# Interface substitutions in an antibody Fv against a Lactobacillus PemK/MazF toxin

The binder covered the C-terminal helix and neighbouring strands of a type II toxin-antitoxin system PemK/MazF family toxin from an unclassified Lactobacillus. This surface combined a hydrophobic patch with a charged rim. All structures and binding effects described here were predicted by computation, not measured.

Target sequence: MTTNFNVNDIVDAYVTYFEGEGGKRRPVLVVGRDNDTVDVLKITSKYEGKSKSVKAHRYPLKDWQIEGLSKSSYVDIMAIQKLYIPEQRYMIKRGTITDDDLEGLAKFITKYA

Starting Fv: VH: DVQLQESGPSLVKPSQTLSLTCSVTGDSVTDNVFSWIRKFPGNRLEYMGFVKFDGSTYYNPSLKSRISITRDTSKNQYYLDLNSVTTEDTATYYCANDQDFYWGQGTLVTVSA VL: DIVLTQSPATLSVTPGNSVSLSCRASQSISLLFHWYQQKSHESPRLLIKYFGMLSSGIPSRFSGSGSGTDFTLSINSVETEDFGMYFCQQRSRGTITFGGGTKLEIK

The predicted pose of the binder on its target:
């Protein structure tokens, strides 16, 4: 039975790598939903050692603990990925973005995207 | 407190260029995303475009051949130029801050022979 | 380009009754979706931001819902100050568009 996923949910899903073949399961933020597809932004814990351009597109989540993440995490706003839910073997909800982080992220997207 | 104020001519002849200024106080044109929106006599709103903190722009595709949005960071102002106007460009023109949702009071521009 | 279609174009209501205003998108909306109110002789006022977050100072009788292509602004127990124009706006996939608006007027 498929778990219901909504906009603003933070979920684990299989996401293909930007470069190369394959992918991995990772946390993503649901930013859109239409029937059997979700639009997501990737969440990563990596920030240090990245180029200035990469860092300029990674929003630091303030409330990552109560949002269901195990460590300091960033929302990568560079690209929206579309996931087709039936092709996902399993998607797991971790939490929901807080209002404070949603507002901060939305302003960050408006400014830097 | 943030204020945005539109200024420019209230009457423009067809085929001329409509030029408007937005004066910004309490914020900086280098810190935010600033836009032009217009409202037609039938109460329809149209998002015209923006200029970002770094000077990059977005233009509504329906206006792309006629619109230019520029800024003068030393005066803390940004500008709208709309070329080759027709009577269909008669509208109230607003400048706005897209991140924080501040709007100017609007200025009515009539395009008439 | 994403077209936002608002319905009805005009909605007549007696104060105290509840209403729902519809905004339908030609494509799925992601990232940013907002609702604005515009009264006569005023600039647009943000009501609902980020799909369903109530803007500061807006009464709780206003609420926003929906996702994908179907969005609703609900007003419980309409008050006389609520009459005016209502617009939806989306900012996604590199485009920014407004809906055609709904006029809320006294019945």
């Amino acid at each position: 039975m498929t778990t219901n996923f909504n906009v603003n949910d933070i979920v684990d899903a299989y996401v293909t790598y930007f470069e190369g073949e394959g992918g991995k399961r990772r946390p993503v933020l649901v930013v859109g939903r239409d029937n059997d597809t979700v639009d997501v932004l990737k969440i990563t814990s990596k920030y240090e050692g990245k180029s200035k351009s990469v860092k300029a597109h990674r929003y630091p989540l303030k409330d990552w603990q109560i949002e269901g993440l195990s460590k300091s995490s960033y929302v990568d706003i560079m690209a929206i990925q579309k996931l087709y839910i039936p092709e996902q073997r399993y998607m797991i909800k971790r939490g929901t973005i807080t209002d404070d982080d949603l507002e901060g992220l939305a302003k960050f997207i408006t400014k830097y995207a | 407190d943030v204020q945005l104020q539109e200024s420019g001519p209230s009457l423009v002849k067809p085929s001329q260029t409509l030029s408007l200024t937005c004066s910004v106080t309490g914020d900086s044109v280098t810190d935010n995303v600033f836009s032009w929106i217009r409202k037609f006599p039938g109460n329809r709103l149209e998002y015209m475009g923006f200029v970002k903190f770094d000077g990059s722009t977005y233009y509504n595709p329906s206006l792309k051949s006629r619109i230019s949005i520029t800024r003068d960071t030393s005066k803390n102002q940004y500008y709208l130029d709309l070329n080759s106007v027709t009577t269909e460009d008669t509208a109230t023109y607003y400048c706005a801050n897209d991140q924080d949702f501040y709007w100017g009071q609007g200025t009515l521009v009539t395009v008439s022979a | 380009d994403i077209v936002l279609t608002q319905s009805p174009a005009t909605l007549s209501v007696t104060p105290g009754n509840s209403v729902s205003l519809s905004c339908r998108a030609s494509q799925s909306i992601s990232l940013l979706f907002h609702w604005y109110q515009q009264k006569s002789h005023e600039s647009p006022r943000l009501l609902i931001k980020y799909f369903g977050m109530l803007s500061s100072g807006i009464p709780s009788r206003f609420s926003g819902s929906g996702s994908g292509t179907d969005f609703t602004l609900s007003i419980n127990s309409v008050e006389t100050e609520d009459f005016g124009m209502y617009f939806c706006q989306q900012r996604s996939r590199g485009t920014i568009t407004f809906g055609g608006g709904t006029k809320l007027e006294i019945k």

Binder residues carry the prefix H: (heavy chain) or L: (light chain), and target residues carry none. Numbering is sequential along each chain and follows no antibody scheme. Each variant was made from, and compared with, the current lead, initially the starting Fv.

## H:D98V and H:Q99W

In CDR-H3, H:D98 grazed T110, and H:Q99 lay against T110 and K111. Taken together, H:D98V and H:Q99W appeared to strongly disfavor predicted binding. The valine made no lasting contact, and the tryptophan rested on K107 and T110. Hydrogen bonds from H:D31 to K111 and from H:K52 to A113 disappeared, as did H:V33 packing. The bulky indole may have displaced neighbouring loops, although neither substitution was isolated.

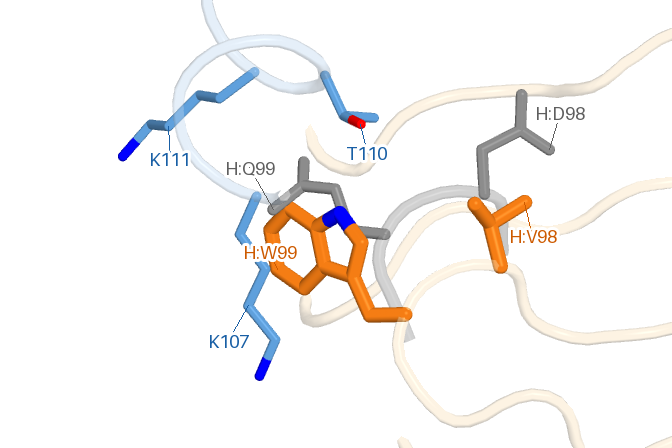
H:Q99W and H:D98V, with old side chains in gray, new ones in orange, and target residues K107, T110 and K111 in blue. Throughout, dashed lines are the polar contacts of just the one model drawn; the text follows the consensus of the predictions, so the two can differ.

## H:F53R

H:F53, in CDR-H2, lay against K111 and Y112. H:F53R greatly weakened predicted binding. The arginine lost Y112 and brought a positive charge beside K111, and the hydrogen bonds of H:D31 and H:K52 were lost. Repulsion probably compounded the loss of aromatic packing.

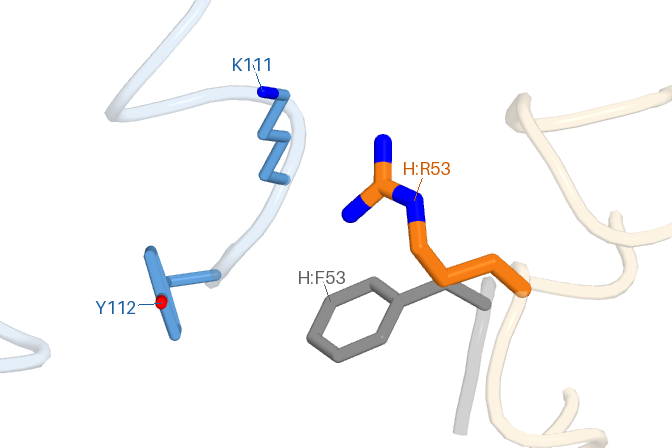
H:F53R with target residues K111 and Y112.

## H:D98Y

H:D98 made only marginal contact with T110. H:D98Y was notable because it severely impaired modelled binding. No reliable pose emerged, so contacts could not explain the result. Since both variants lacking this aspartate fared poorly, it may support the shape of CDR-H3.

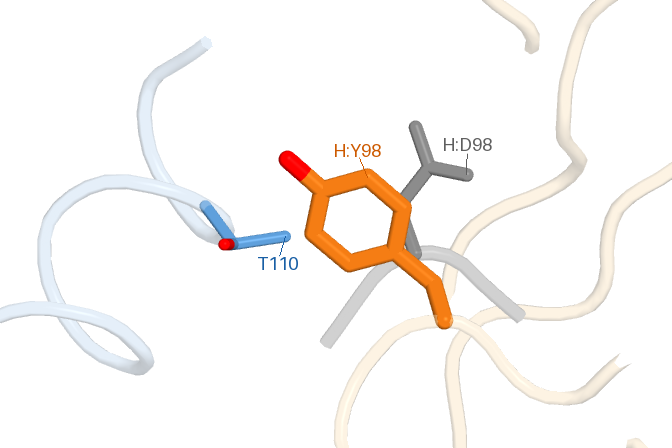
H:D98Y with target residue T110.

## L:L31F and L:L32H

In CDR-L1, L:L31 touched V31, I80 and I109 and shared a backbone hydrogen bond with V31, while L:L32 rested on A106. L:L31F with L:L32H amounted to a downgrade in predicted binding. The phenylalanine reached L29, V31, L41, L102, L105 and I109 but lost the backbone bond. The histidine hydrogen-bonded to T110 and the A106 backbone. These gains may not have repaid the cost of accommodating the rings.

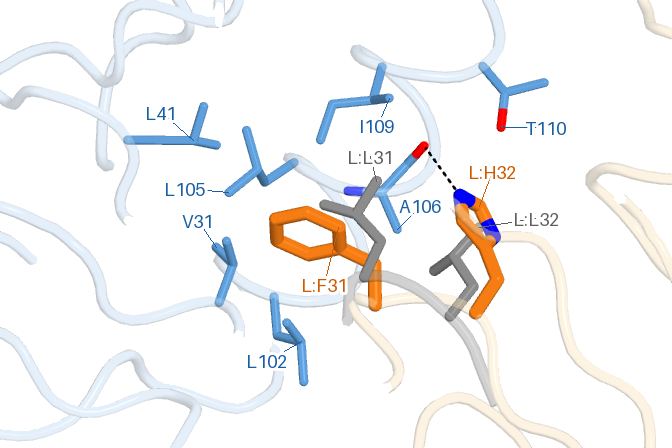
L:L31F and L:L32H near target residues V31, L102, A106, I109 and T110, with the old binder superposed on the new pose.

## H:V33Y and H:D100Y

H:V33, in CDR-H1, contacted T110, and H:D100, in CDR-H3, formed a salt bridge with K107. With H:V33Y and H:D100Y in place, computed binding was far weaker than for the current lead. The Fv could not be placed with confidence. Crowding near T110 and loss of the salt bridge were both plausible causes.

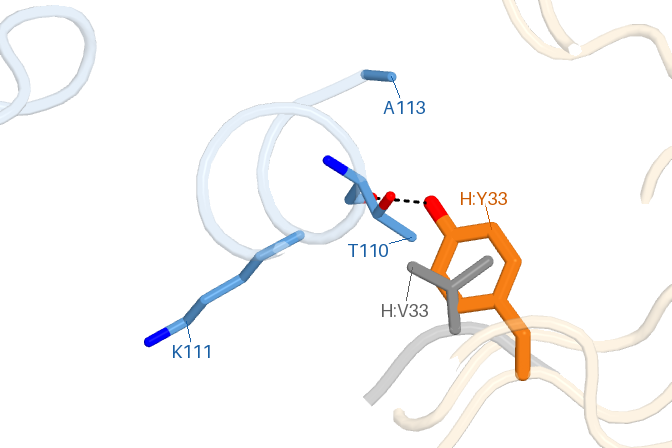
H:V33Y with target residues T110, K111 and A113.

## L:K49I

The framework residue L:K49 formed a salt bridge with E103. Taken on its own, L:K49I appeared to strongly disfavor binding in the model. The isoleucine only brushed A106, and CDR-L1 lost contacts with V31 and D34. The charge pair probably helped to position the light chain on the helix.

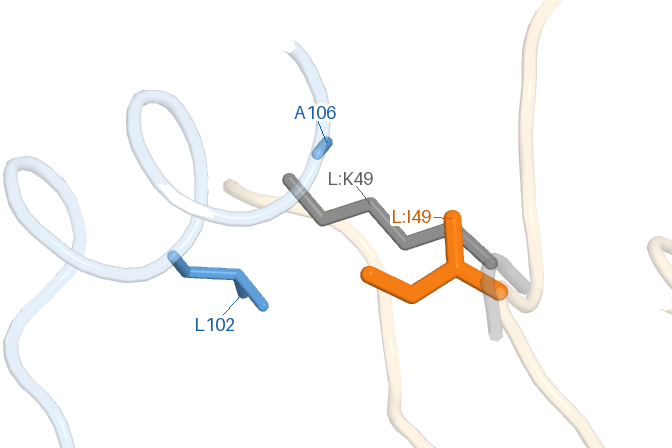
L:K49I near target residues L102 and A106, with the old binder superposed on the new pose.

## H:K52W

H:K52, in CDR-H2, hydrogen-bonded to the backbone of the terminal A113. H:K52W sharply weakened predicted binding. No dependable pose was available to show why, but a flexible, positive side chain may suit the end of the target chain better than a rigid indole.

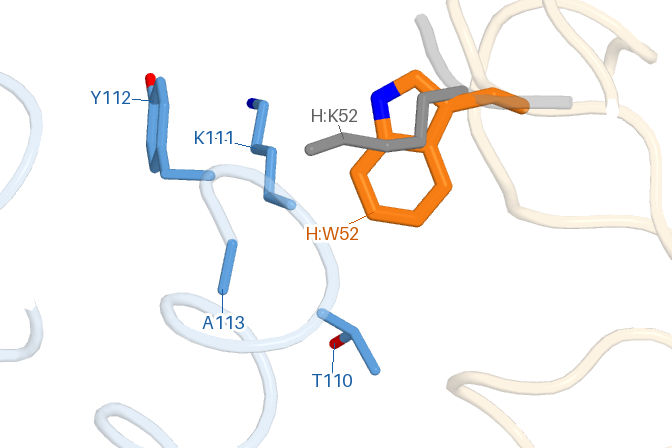
H:K52W with target residues T110, K111, Y112 and A113.

## H:K52I and L:K49R

H:K52 engaged the A113 backbone, and L:K49 paired with E103. H:K52I with L:K49R merited attention because it greatly impaired computed binding. The pose was again uncertain. Isoleucine cannot make the side-chain hydrogen bond of lysine, which may have mattered, although the arginine could also have contributed.

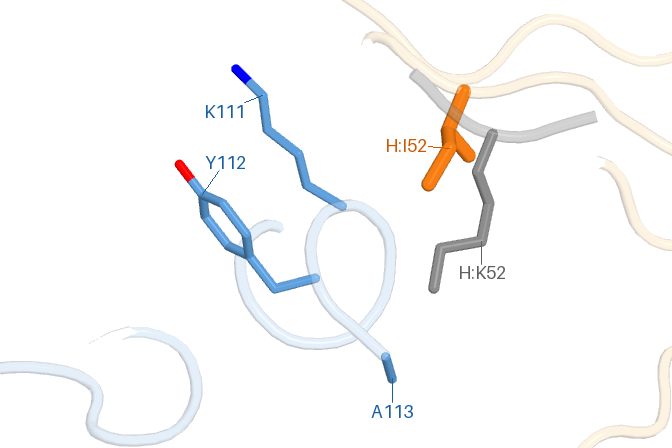
H:K52I with target residues K111, Y112 and A113.

## L:L31F

L:L31, which contacted V31, I80 and I109, was next replaced alone. L:L31F represented a downgrade in predicted binding. The ring met V31, L102, L105, A106 and I109, but the backbone bond to V31 was again lost, and L:S30 left V31 and D39. In both phenylalanine variants, the larger side chain seemed to unsettle CDR-L1 despite its broader hydrophobic contact.

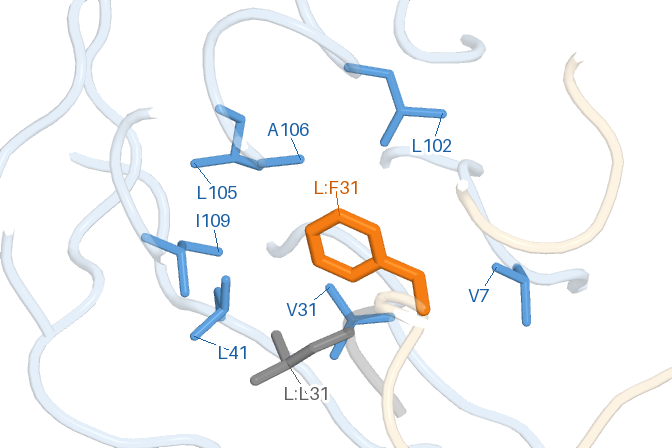
L:L31F with target residues including V31, L102, L105, A106 and I109.

## L:L32V and L:K49R

L:L32 rested on A106, and L:K49 paired with E103. With L:L32V and L:K49R in place, modelled binding was weaker than for the current lead. The arginine kept the salt bridge, but the valine scarcely reached A106. The pose shifted, and H:F53 lost Y112 while H:Q99 moved from T110 toward K107. Altered side-chain length at either site may have moved the Fv.

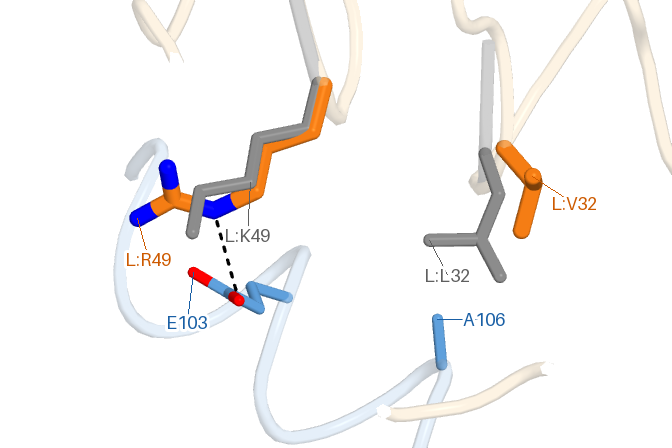
L:K49R and L:L32V near target residues E103 and A106, with the old binder superposed on the new pose.

## H:V33T and H:Q99E

H:V33 contacted T110, and H:Q99 lay against T110 and K111. Taken together, H:V33T and H:Q99E appeared to favor predicted binding, and this variant became the current lead. The threonine only skimmed T110 and K111, while the glutamate kept the packing of the glutamine. No new contact explained the gain. A negative charge near K107 and K111 may have helped, but the effects of the two substitutions were not separated.

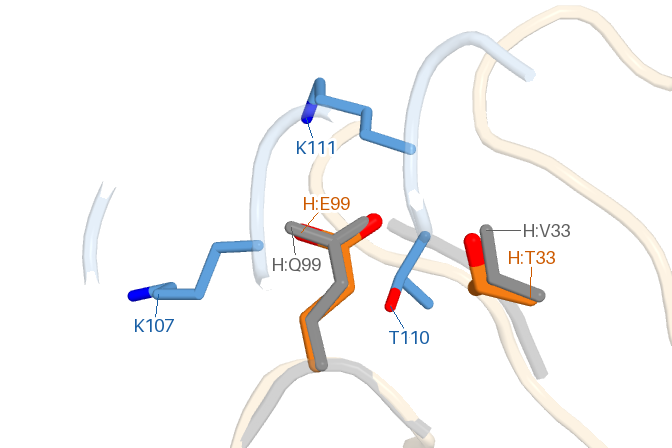
H:Q99E and H:V33T with target residues K107, T110 and K111.

## L:Y50N

L:Y50, in CDR-L2, spanned L102, E103 and A106. L:Y50N left predicted binding essentially unchanged and was not carried forward. The asparagine touched only L102, suggesting that the wider reach of the ring contributed little.

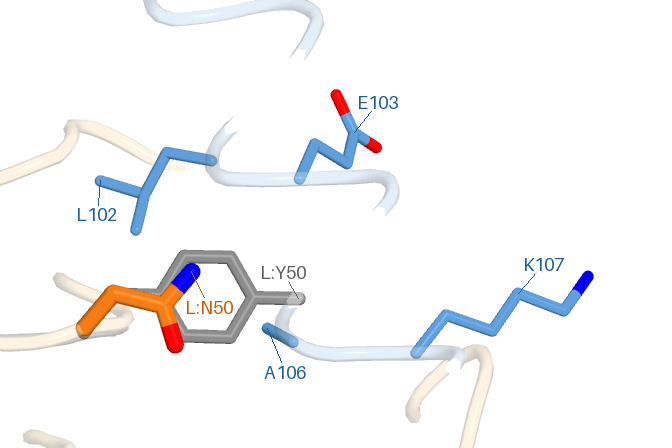
L:Y50N with target residues L102, E103, A106 and K107.

## H:D31P and H:E99L

The backbone of H:D31, in CDR-H1, hydrogen-bonded to K111, and H:E99 lay against T110 and K111. H:D31P with H:E99L was of interest because it severely impaired computed binding. The proline lost the hydrogen bond, and although the leucine contacted K107, T110 and K111, H:F53 came away from K111 and Y112. A constrained backbone, the removal of acidic groups near the target lysines, or both could have been responsible.

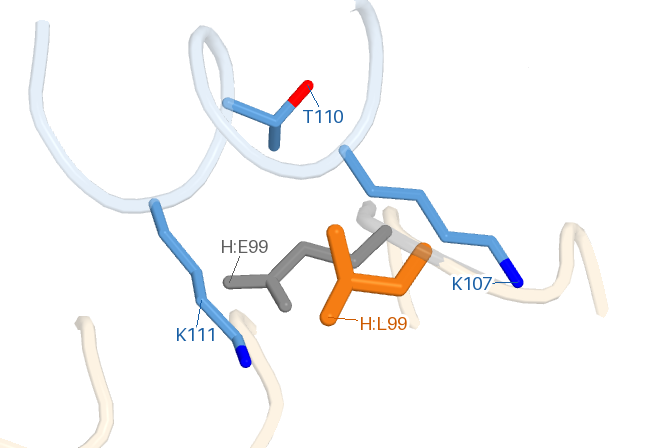
H:E99L with target residues K107, T110 and K111.

## L:R91V

L:R91, in CDR-L3, made only glancing contact with T110. L:R91V amounted to a downgrade in expected binding. The valine had no persistent target contact. So small a change in contacts did not explain the result, and the arginine may instead have supported nearby loops.

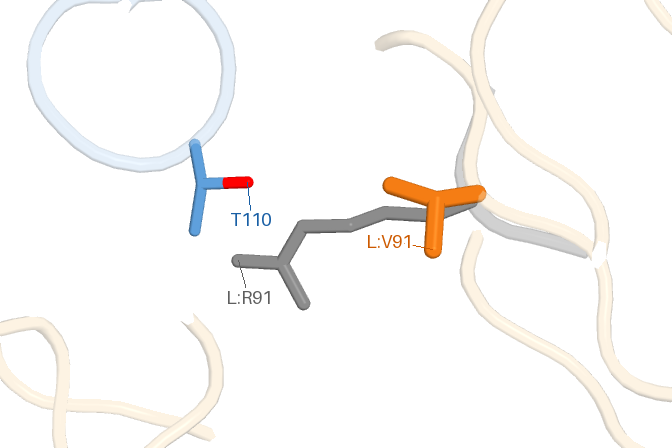
L:R91V with target residue T110.

## L:F51R

L:F51, in CDR-L2, rested on V7. With L:F51R in place, predicted binding was stronger than for the current lead, and the substitution was retained. The arginine kept V7 and added hydrogen bonds to N8 and the V31 backbone. Nearby, L:L31 exchanged I80 for L102 and L105, and L:S28 left D34 to hydrogen-bond with D39, which L:S30 no longer touched. Arginine probably suited this edge of the patch by combining a nonpolar stem with a polar tip.

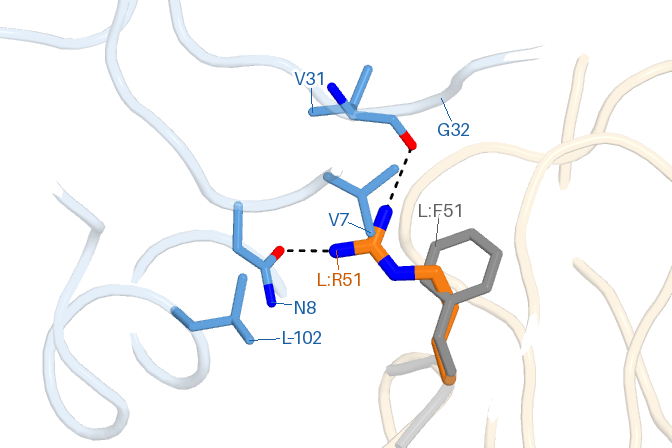
L:F51R with target residues V7, N8, V31, G32 and L102.

## H:V33T, H:Q99E and L:F51R combined

The best design overall carried H:V33T, H:Q99E and L:F51R. Its predicted binding was far better than that of the starting Fv, and its interface was modelled with confidence.

Final Fv: VH: DVQLQESGPSLVKPSQTLSLTCSVTGDSVTDNTFSWIRKFPGNRLEYMGFVKFDGSTYYNPSLKSRISITRDTSKNQYYLDLNSVTTEDTATYYCANDEDFYWGQGTLVTVSA VL: DIVLTQSPATLSVTPGNSVSLSCRASQSISLLFHWYQQKSHESPRLLIKYRGMLSSGIPSRFSGSGSGTDFTLSINSVETEDFGMYFCQQRSRGTITFGGGTKLEIK

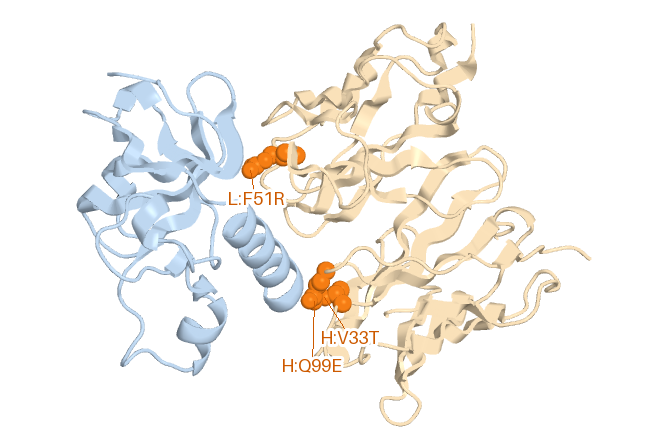
The whole final complex, with the target in pale blue, the binder in pale orange, and side chains differing from the start as orange spheres.

Along the helix, the predictions favored complementary charges, with L:K49 against E103, H:D100 against K107, and H:E99 near K111, the last introduced together with H:T33. At the C-terminus, they favored an aromatic H:F53 on K111 and Y112 and a flexible hydrogen-bond donor at H:K52. The hydrophobic patch around L102, L105 and A106 was best served by L:L31 and L:L32, and its edge by L:R51, which reached V7, N8 and V31. L:Y50 tolerated a smaller polar residue.

The predictions disfavored a positive charge in place of H:F53, a hydrophobic replacement for L:K49 or H:K52, and phenylalanine in place of L:L31. They also favored keeping H:D98 and L:R91, despite their slight contact with the target. Overall, they favored matched charges and hydrogen bonds around the patch over added aromatic bulk.